# Side-chain swaps in a minibinder for a Eubacteriales peptidase S24-like protein

Target, a peptidase S24-like protein from Eubacteriales: MRNTSLEEELRSGKTCVSTTVGDSMEPMLRNRKDTIIIEPVHGRLKRYDLPLYRRPDGKYVLHRILHVKKNGYVICGDNRWWKENVPDEWIVGVVTEFYRGEEHIYITDRKYRLYVHLWCDFFWIRVLILRVKHILQRIKKK

Starting minibinder, 64 residues: QLLNLSLFPNGEPIPVYEGDTEDDVLARHSDYSPEDLRQLARALRAFFPVYRRRRREARAAAAQ

The two are predicted to dock like this:
């Protein structure tokens, strides 16, 4: 039987369950420890949404919308400070709930929304925190 | 169409059949690396509660 891709399943209207890989959405979503539930997209997404998108090179990315534009979005990982312009056509799905370890979290949960609003609305503070963390990690490696 | 739910623990689709338990799925993939088995187990722990909730919601909708 031929294996179907994550994009094919989402575009066909199926809900997908996957593990997280990478550290770009830390501290909220941890590398190889957390599980996401991804739904098909119906219409335009909003600020703070967590889309799954596929770049032209075939790689899947799970990052967060900072701004909605006419024909796309400005997106950035929670553990990143560099932004990306992502066109609508790259979007394949959106996270609506996830498990952080054993803790079941909906994107509508109050504590989750507080984290997201603070982390996104005070972006320059995030940049400062991450740059200090990066510098300290370089000192330790010496 | 029963429940439109698909499982991708390592980017690879894993079939889950009606009546499966977590152990049933894990046994079918016992040849996976220890890391891949851990990721599959985590994904299954999330998968079955979602499956059960969706099934309850579908039955409630049909009853209206």
């Amino acid at each position: 039987m031929r294996n179907t891709s994550l994009e094919e399943e989402l575009r066909s209207g199926k809900t997908c369950v996957s593990t997280t890989v990478g550290d770009s959405m830390e501290p909220m979503l941890r590398n190889r420890k957390d599980t996401i539930i991804i739904e098909p997209v119906h219409g335009r997404l909003k600020r703070y949404d967590l889309p799954l998108y596929r770049r032209p090179d075939g790689k899947y990315v799970l990052h967060r919308i900072l701004h909605v534009k006419k024909n796309g979005y400005v997106i950035c990982g929670d553990n990143r400070w560099w932004k990306e312009n992502v066109p609508d056509e790259w979007i394949v799905g959106v996270v609506t709930e996830f498990y952080r370890g054993e803790e079941h979290i909906y994107i509508t949960d109050r504590k989750y929304r507080l984290y997201v609003h603070l982390w996104c609305d005070f972006f320059w503070i995030r940049v400062l925190i991450l740059r200090v963390k990066h510098i300290l990690q370089r000192i330790k490696k010496k | 169409q029963l429940l439109n739910l698909s499982l991708f623990p390592n980017g690879e689709p894993i079939p889950v059949y009606e009546g499966d338990t977590e152990d049933d799925v894990l046994a079918r993939h016992s040849d996976y690396s220890p890391e891949d088995l851990r990721q599959l187990a985590r994904a299954l722990r999330a998968f079955f509660p979602v499956y059960r909730r969706r099934r309850r919601e579908a039955r409630a909708a049909a009853a209206q």

The site is mostly β-strand, bordered by a helix and loops. The binder's first strand pairs with target T15 and V17 through backbone hydrogen bonds. Its second helix lies across target V17, T35, I37 and Y99, with salt bridges to target R32, E39 and E97.

Nothing here is measured in a lab: the structures are computed, and each effect is judged from a model's rating of the interface. Every swap is in the binder, and each variant is compared with the parent sequence, meaning the best design so far.

## N4→D

N4→D is a predicted loss. Either residue at this loop position rests against target K14 and pairs with the backbone of target T15, so the local contacts don't explain the result. Farther away, binder R54 stops packing against target T15.

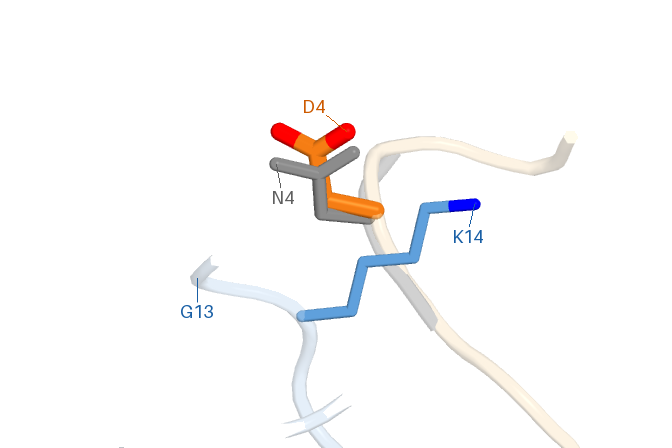
N4→D beside target G13 and K14, with the old side chain gray, the new one orange and target residues blue. Only one of the repeated predictions is pictured each time, with dashes for its possible hydrogen bonds; the description keeps to bonds found in a majority of the models.

## F8→Q and R54→N

Together, F8→Q and R54→N are predicted to diminish binding. On the binder's strand, F8 nestles among target S5, L6, E9 and C16. On its second helix, R54 hydrogen-bonds to target T15 and forms a salt bridge with target E39. Neither replacement keeps a lasting contact, and the cost could come from losing the ring, the long cationic side chain, or both.

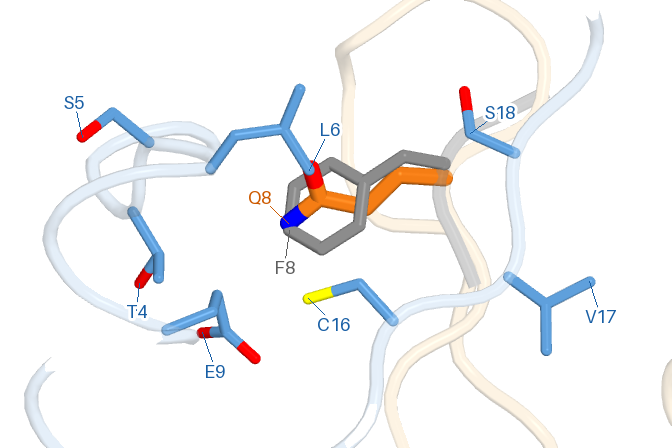
F8→Q among target S5, L6, E9 and C16.

## N4→R

N4→R is predicted to be tolerated, with no real change. The arginine leaves target K14 for target L6, E9 and C16, forming a salt bridge with the glutamate. The binder shifts and its strand pairing rearranges, costing binder S6 its hydrogen bond to target E9. Gains and losses may cancel, and the parent sequence stays.

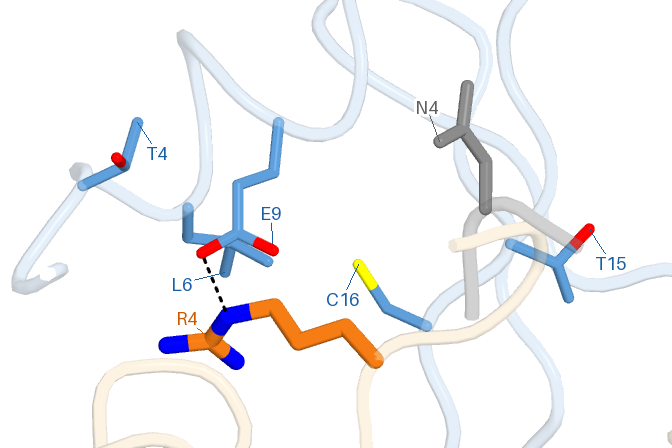
N4→R near target L6, E9 and C16, with the old binder laid onto the new pose.

## L7→F

With L7→F, the design is far less likely to bind, by the model. The strand leucine sits against target V17, whereas the phenylalanine variant has no reliable placement. The rigid ring may be too bulky for that space.

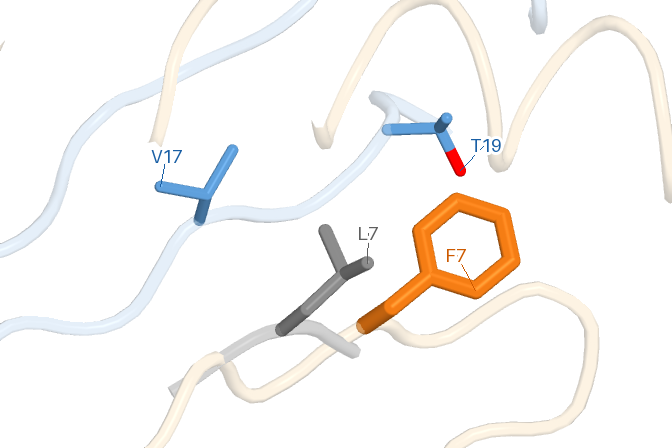
L7→F beside target V17 and T19.

## S6→L

S6→L brings a large predicted loss. This strand serine hydrogen-bonds to target E9 while its backbone pairs with target T15 and V17. Leucine only leans on target V17, the binder shifts, and binder N4 loses its backbone pairing too. A small polar side chain seems to help hold the strand in register.

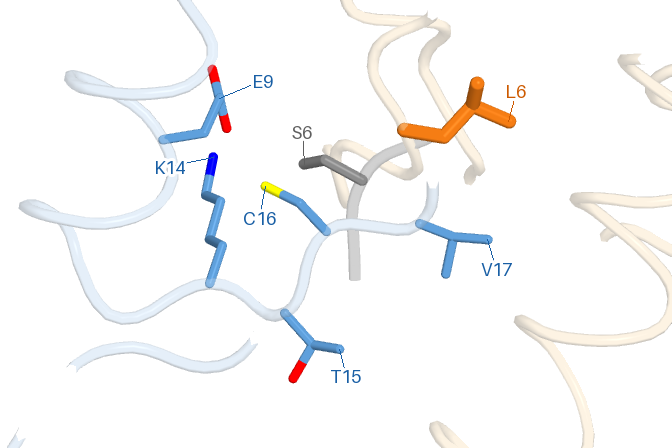
S6→L with target E9, T15 and V17.

## R42→Y and R54→M

The pair R42→Y and R54→M is predicted to be severely damaging. In the parent helix, R42 lies against target K33 and hydrogen-bonds to the backbone of target R32, while binder R54 engages target T15 and E39. With both replaced, the model cannot settle on a bound arrangement. Those polar links probably matter, though the two effects can't be separated.

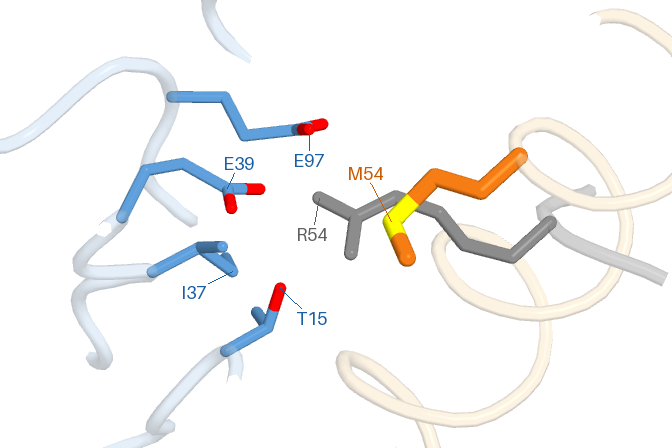
R54→M near target T15, I37, E39 and E97.

## F8→G

F8→G is predicted to diminish binding sharply. Glycine removes the ring lodged between the target's helix and target C16, and the binder's position becomes uncertain. Lost packing and a floppier strand are both plausible causes.

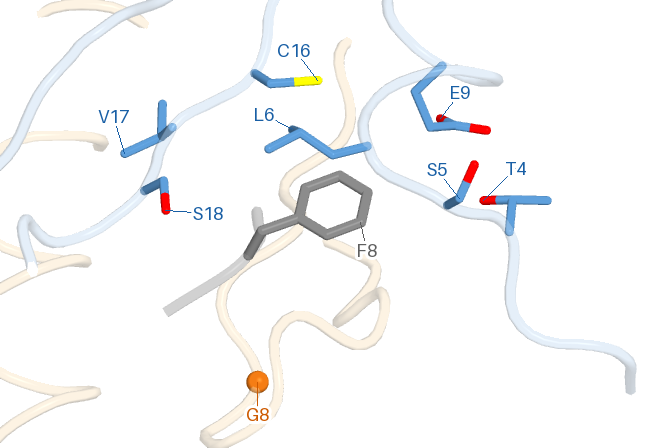
F8→G near target S5, L6, E9 and C16, with the variant laid onto the earlier design's pose.

## F47→V

F47→V gives a large predicted loss. Phenylalanine reaches from the binder's second helix to target V17, and with valine no dependable complex emerges. A short, β-branched residue may underfill the space, and it generally suits helices less well.

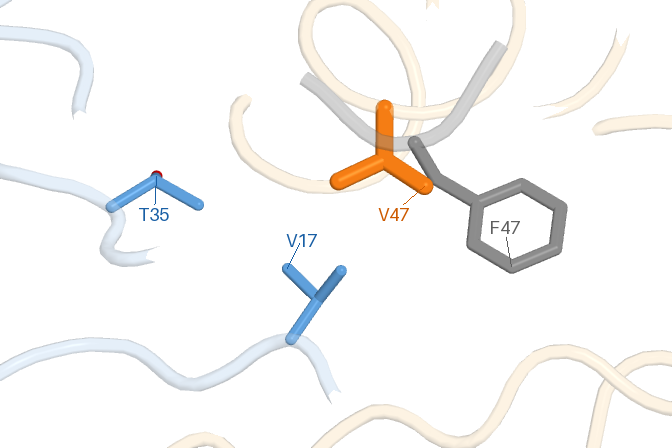
F47→V beside target V17 and T35.

## P9→H

P9→H gives a large predicted gain and enters the parent sequence. Proline, in the loop just after the strand, offers target T19 only a backbone hydrogen bond. Histidine packs against that threonine and hydrogen-bonds to it through its side chain. Binder F8 also trades a hydrogen bond to target S18 for backbone pairing with target T19. Replacing the constrained proline may thus extend the strand pairing as well as add a polar contact.

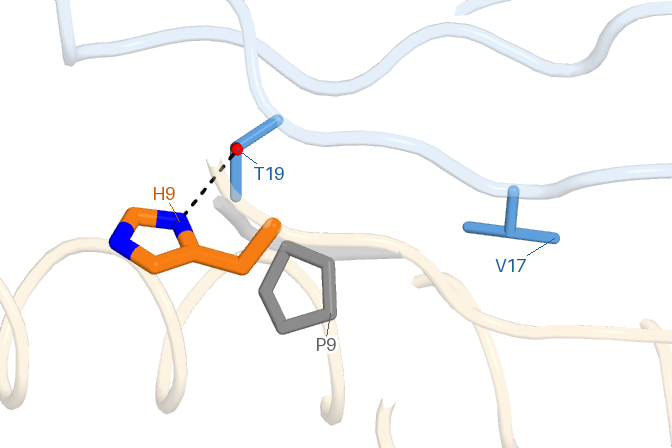
P9→H beside target V17 and T19.

## E12→D

E12→D is predicted to be neutral and is not kept. The loop glutamate only grazes target N3, and the shorter aspartate has no consistent partner, so there seems to be little to lose.

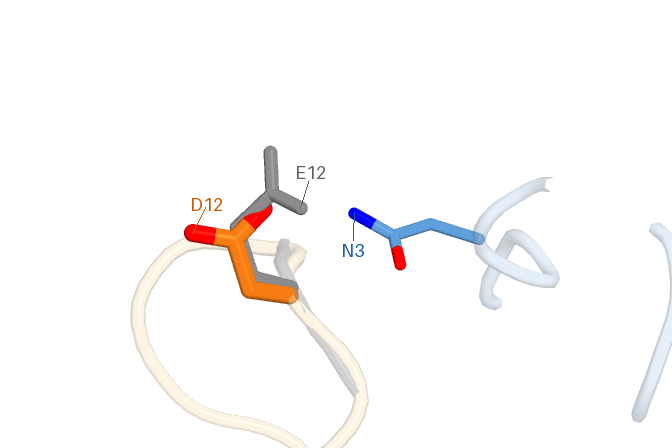
E12→D near target N3.

## R45→A and F47→V

Combining R45→A with F47→V leaves the design much less likely to bind, by the model. Alanine removes a salt bridge from the binder's helix to target E102, and binder R53 loses its hydrogen bond to target Y106. Valine still touches target V17. Since F47→V is damaging alone in the starting design, this says little about the salt bridge's value.

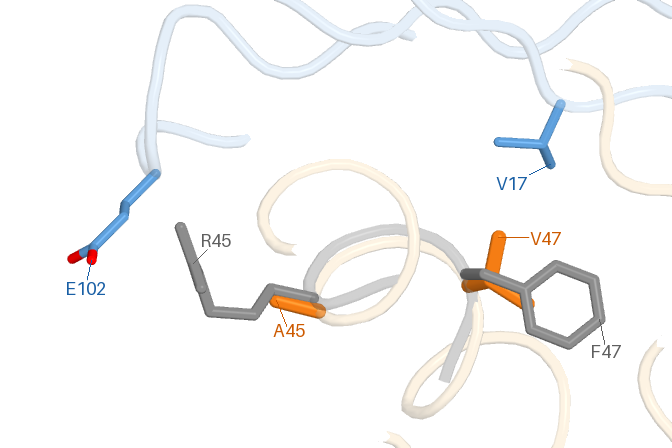
F47→V and R45→A with target V17 and E102.

## Y17→R and Q39→M

Y17→R with Q39→M is predicted to boost binding, and both are carried forward. Binder position 17 is in a loop and makes no persistent target contact with either residue. On the helix, the parent's Q39 packs only against target R32, while methionine covers target T19 as well. Binder R45 also gains packing against target E102. Methionine's flexible, nonpolar chain plausibly suits the threonine methyl group and the arginine's aliphatic stem, but no variant isolates it.

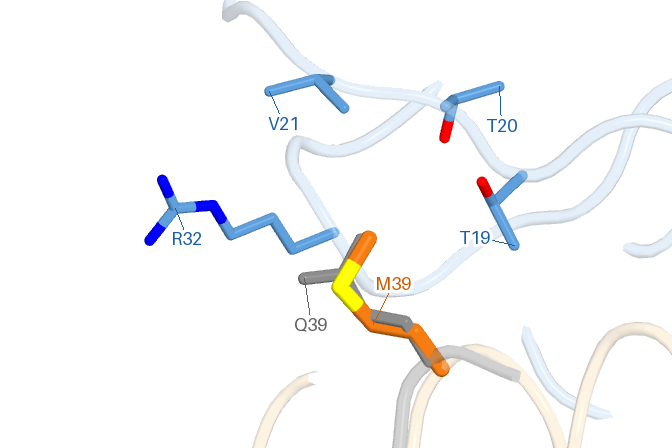
Q39→M among target T19, T20, V21 and R32.

## E12→D and Y32→R

A predicted loss follows from E12→D plus Y32→R. Both lie in binder loops, and the only direct contact given up is a faint one with target N3. Elsewhere, binder M39 comes off target T19, which gains a hydrogen bond from the backbone of binder N10. The earlier neutrality of E12→D hints at an indirect effect of Y32→R, which is untested alone.

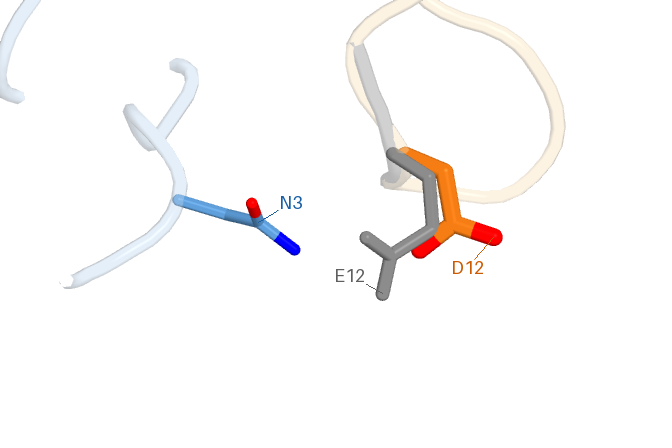
E12→D beside target N3.

## A43→V

A43→V is predicted to be highly damaging. The helix alanine just brushes target V17, T19 and T35, whereas valine presses against target S18, T19 and T35. Meanwhile binder H9 loses its hydrogen bond to target T19, and binder L5 leaves target V17. The extra bulk probably crowds a close fit, so added contact need not help.

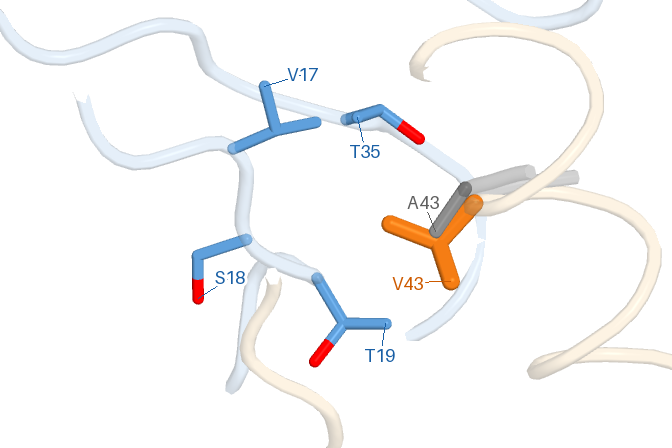
A43→V among target V17, S18, T19 and T35.

## L5→Q and E35→M

L5→Q and E35→M together leave predicted binding about level, and neither is retained. On the strand, glutamine keeps leucine's contacts with target T15 and V17. On the helix, methionine meets target R32 more fully than glutamate does, while binder R45 loses its packing against target E102. Both swapped positions appear flexible, unless their effects offset each other.

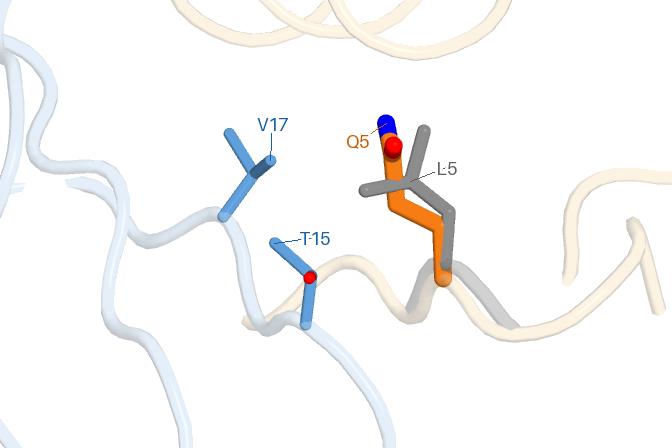
L5→Q beside target T15 and V17.

## H9→F

H9→F makes the design less likely to bind, by the model. Phenylalanine still lies against target T19 but cannot supply histidine's hydrogen bond, and binder M39 slips off the same threonine. Histidine's polarity appears to contribute beyond its ring shape.

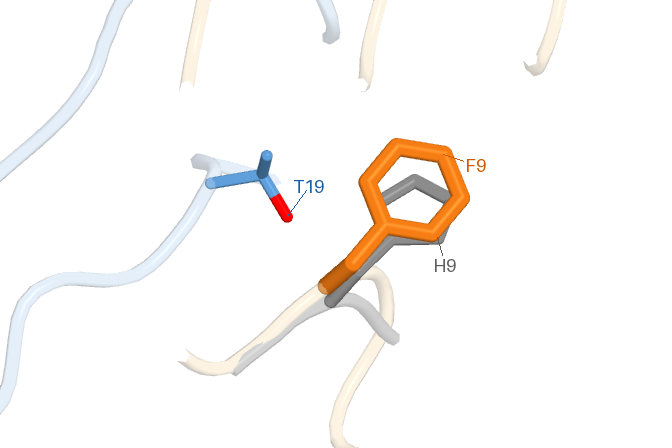
H9→F beside target T19.

## R42→K and F47→V

R42→K with F47→V is predicted to diminish binding. Lysine keeps the charge but loses arginine's hydrogen bond to the backbone of target R32, and merely skims target K33, T35 and E102. Valine maintains contact with target V17. Given its record in other variants, F47→V could account for the drop, leaving the lysine's share unclear.

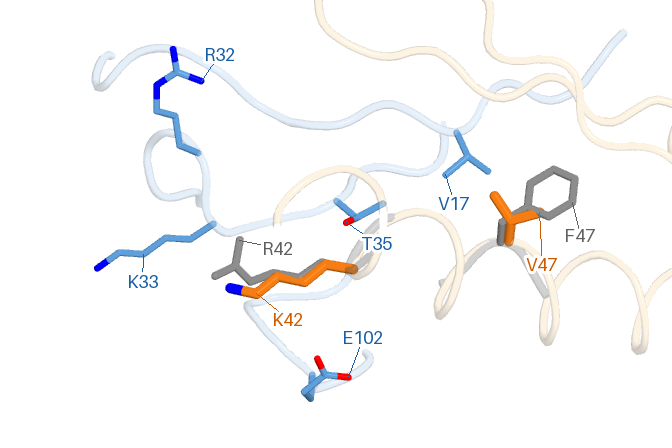
R42→K and F47→V with target V17, R32, K33, T35 and E102.

## N10→F

For N10→F, the result is a large predicted loss. The loop asparagine hardly reaches target T19 and V21. Phenylalanine settles against target V21 and R32, and its backbone hydrogen-bonds to target T19, but binder H9 loses its own bond there. The ring may pull the loop out of a more favorable arrangement.

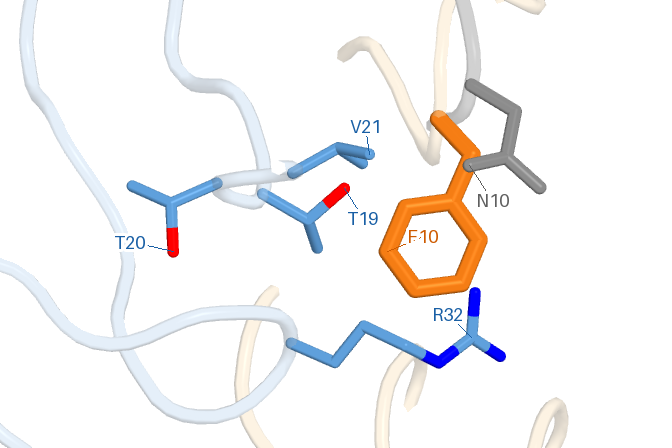
N10→F among target T19, T20, V21 and R32.

## H9→Y and V50→T

H9→Y together with V50→T is predicted to be damaging. Tyrosine, like phenylalanine, touches target T19 without histidine's hydrogen bond. On the helix, threonine keeps valine's contact with target I37 but brings a hydroxyl to a nonpolar partner. Binder M39 also loses target T19, and binder R53 its bond to target Y106. Either swap could contribute.

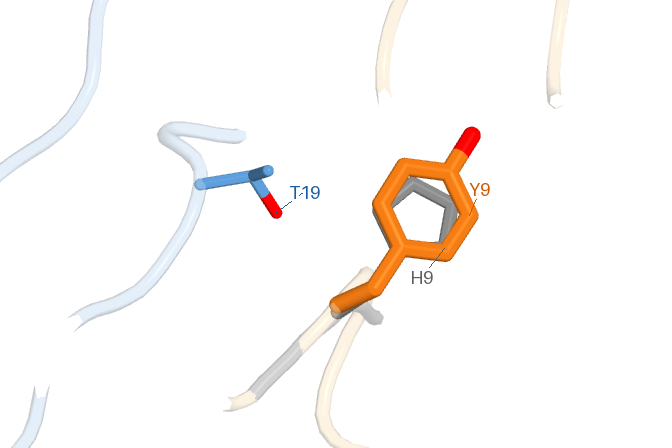
H9→Y beside target T19.

## The resulting design: P9→H, Y17→R and Q39→M

The best design carries these three swaps and is far more likely to bind than the starting one, by the model, with a confidently predicted interface.

Final sequence: QLLNLSLFHNGEPIPVREGDTEDDVLARHSDYSPEDLRMLARALRAFFPVYRRRRREARAAAAQ

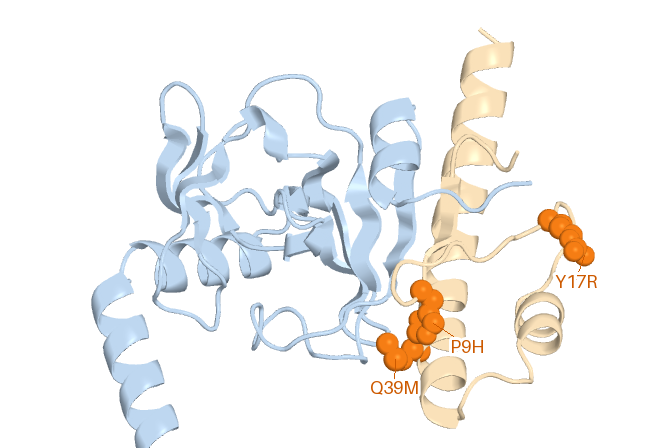
The whole final complex, with the target pale blue, the binder pale orange and the side chains changed by P9→H, Y17→R and Q39→M as orange spheres.

## What this target wants from a binder

The predictions favor a binder strand paired along target T15, V17 and T19. It works best with a small polar S6 toward target E9, an aliphatic L7 on target V17, and an aromatic F8 between the target's helix and target C16. At binder position 9 they favor histidine, which both packs against and hydrogen-bonds to target T19.

On the binder's helix, they favor a small A43 and a large F47, with A46 and V50 covering target T35, Y99 and I37. Binder M39 over target T19 and R32, and binder arginines 42 and 54 reaching the target's R32 backbone and E39, also belong to the preferred interface, though their support comes only from paired swaps.

In the binder, the predictions argue against aspartate at 4, added bulk at 6, 7, 10 or 43, removing the rings at 8 or 47, and trading the H9 hydrogen bond for more hydrophobic contact.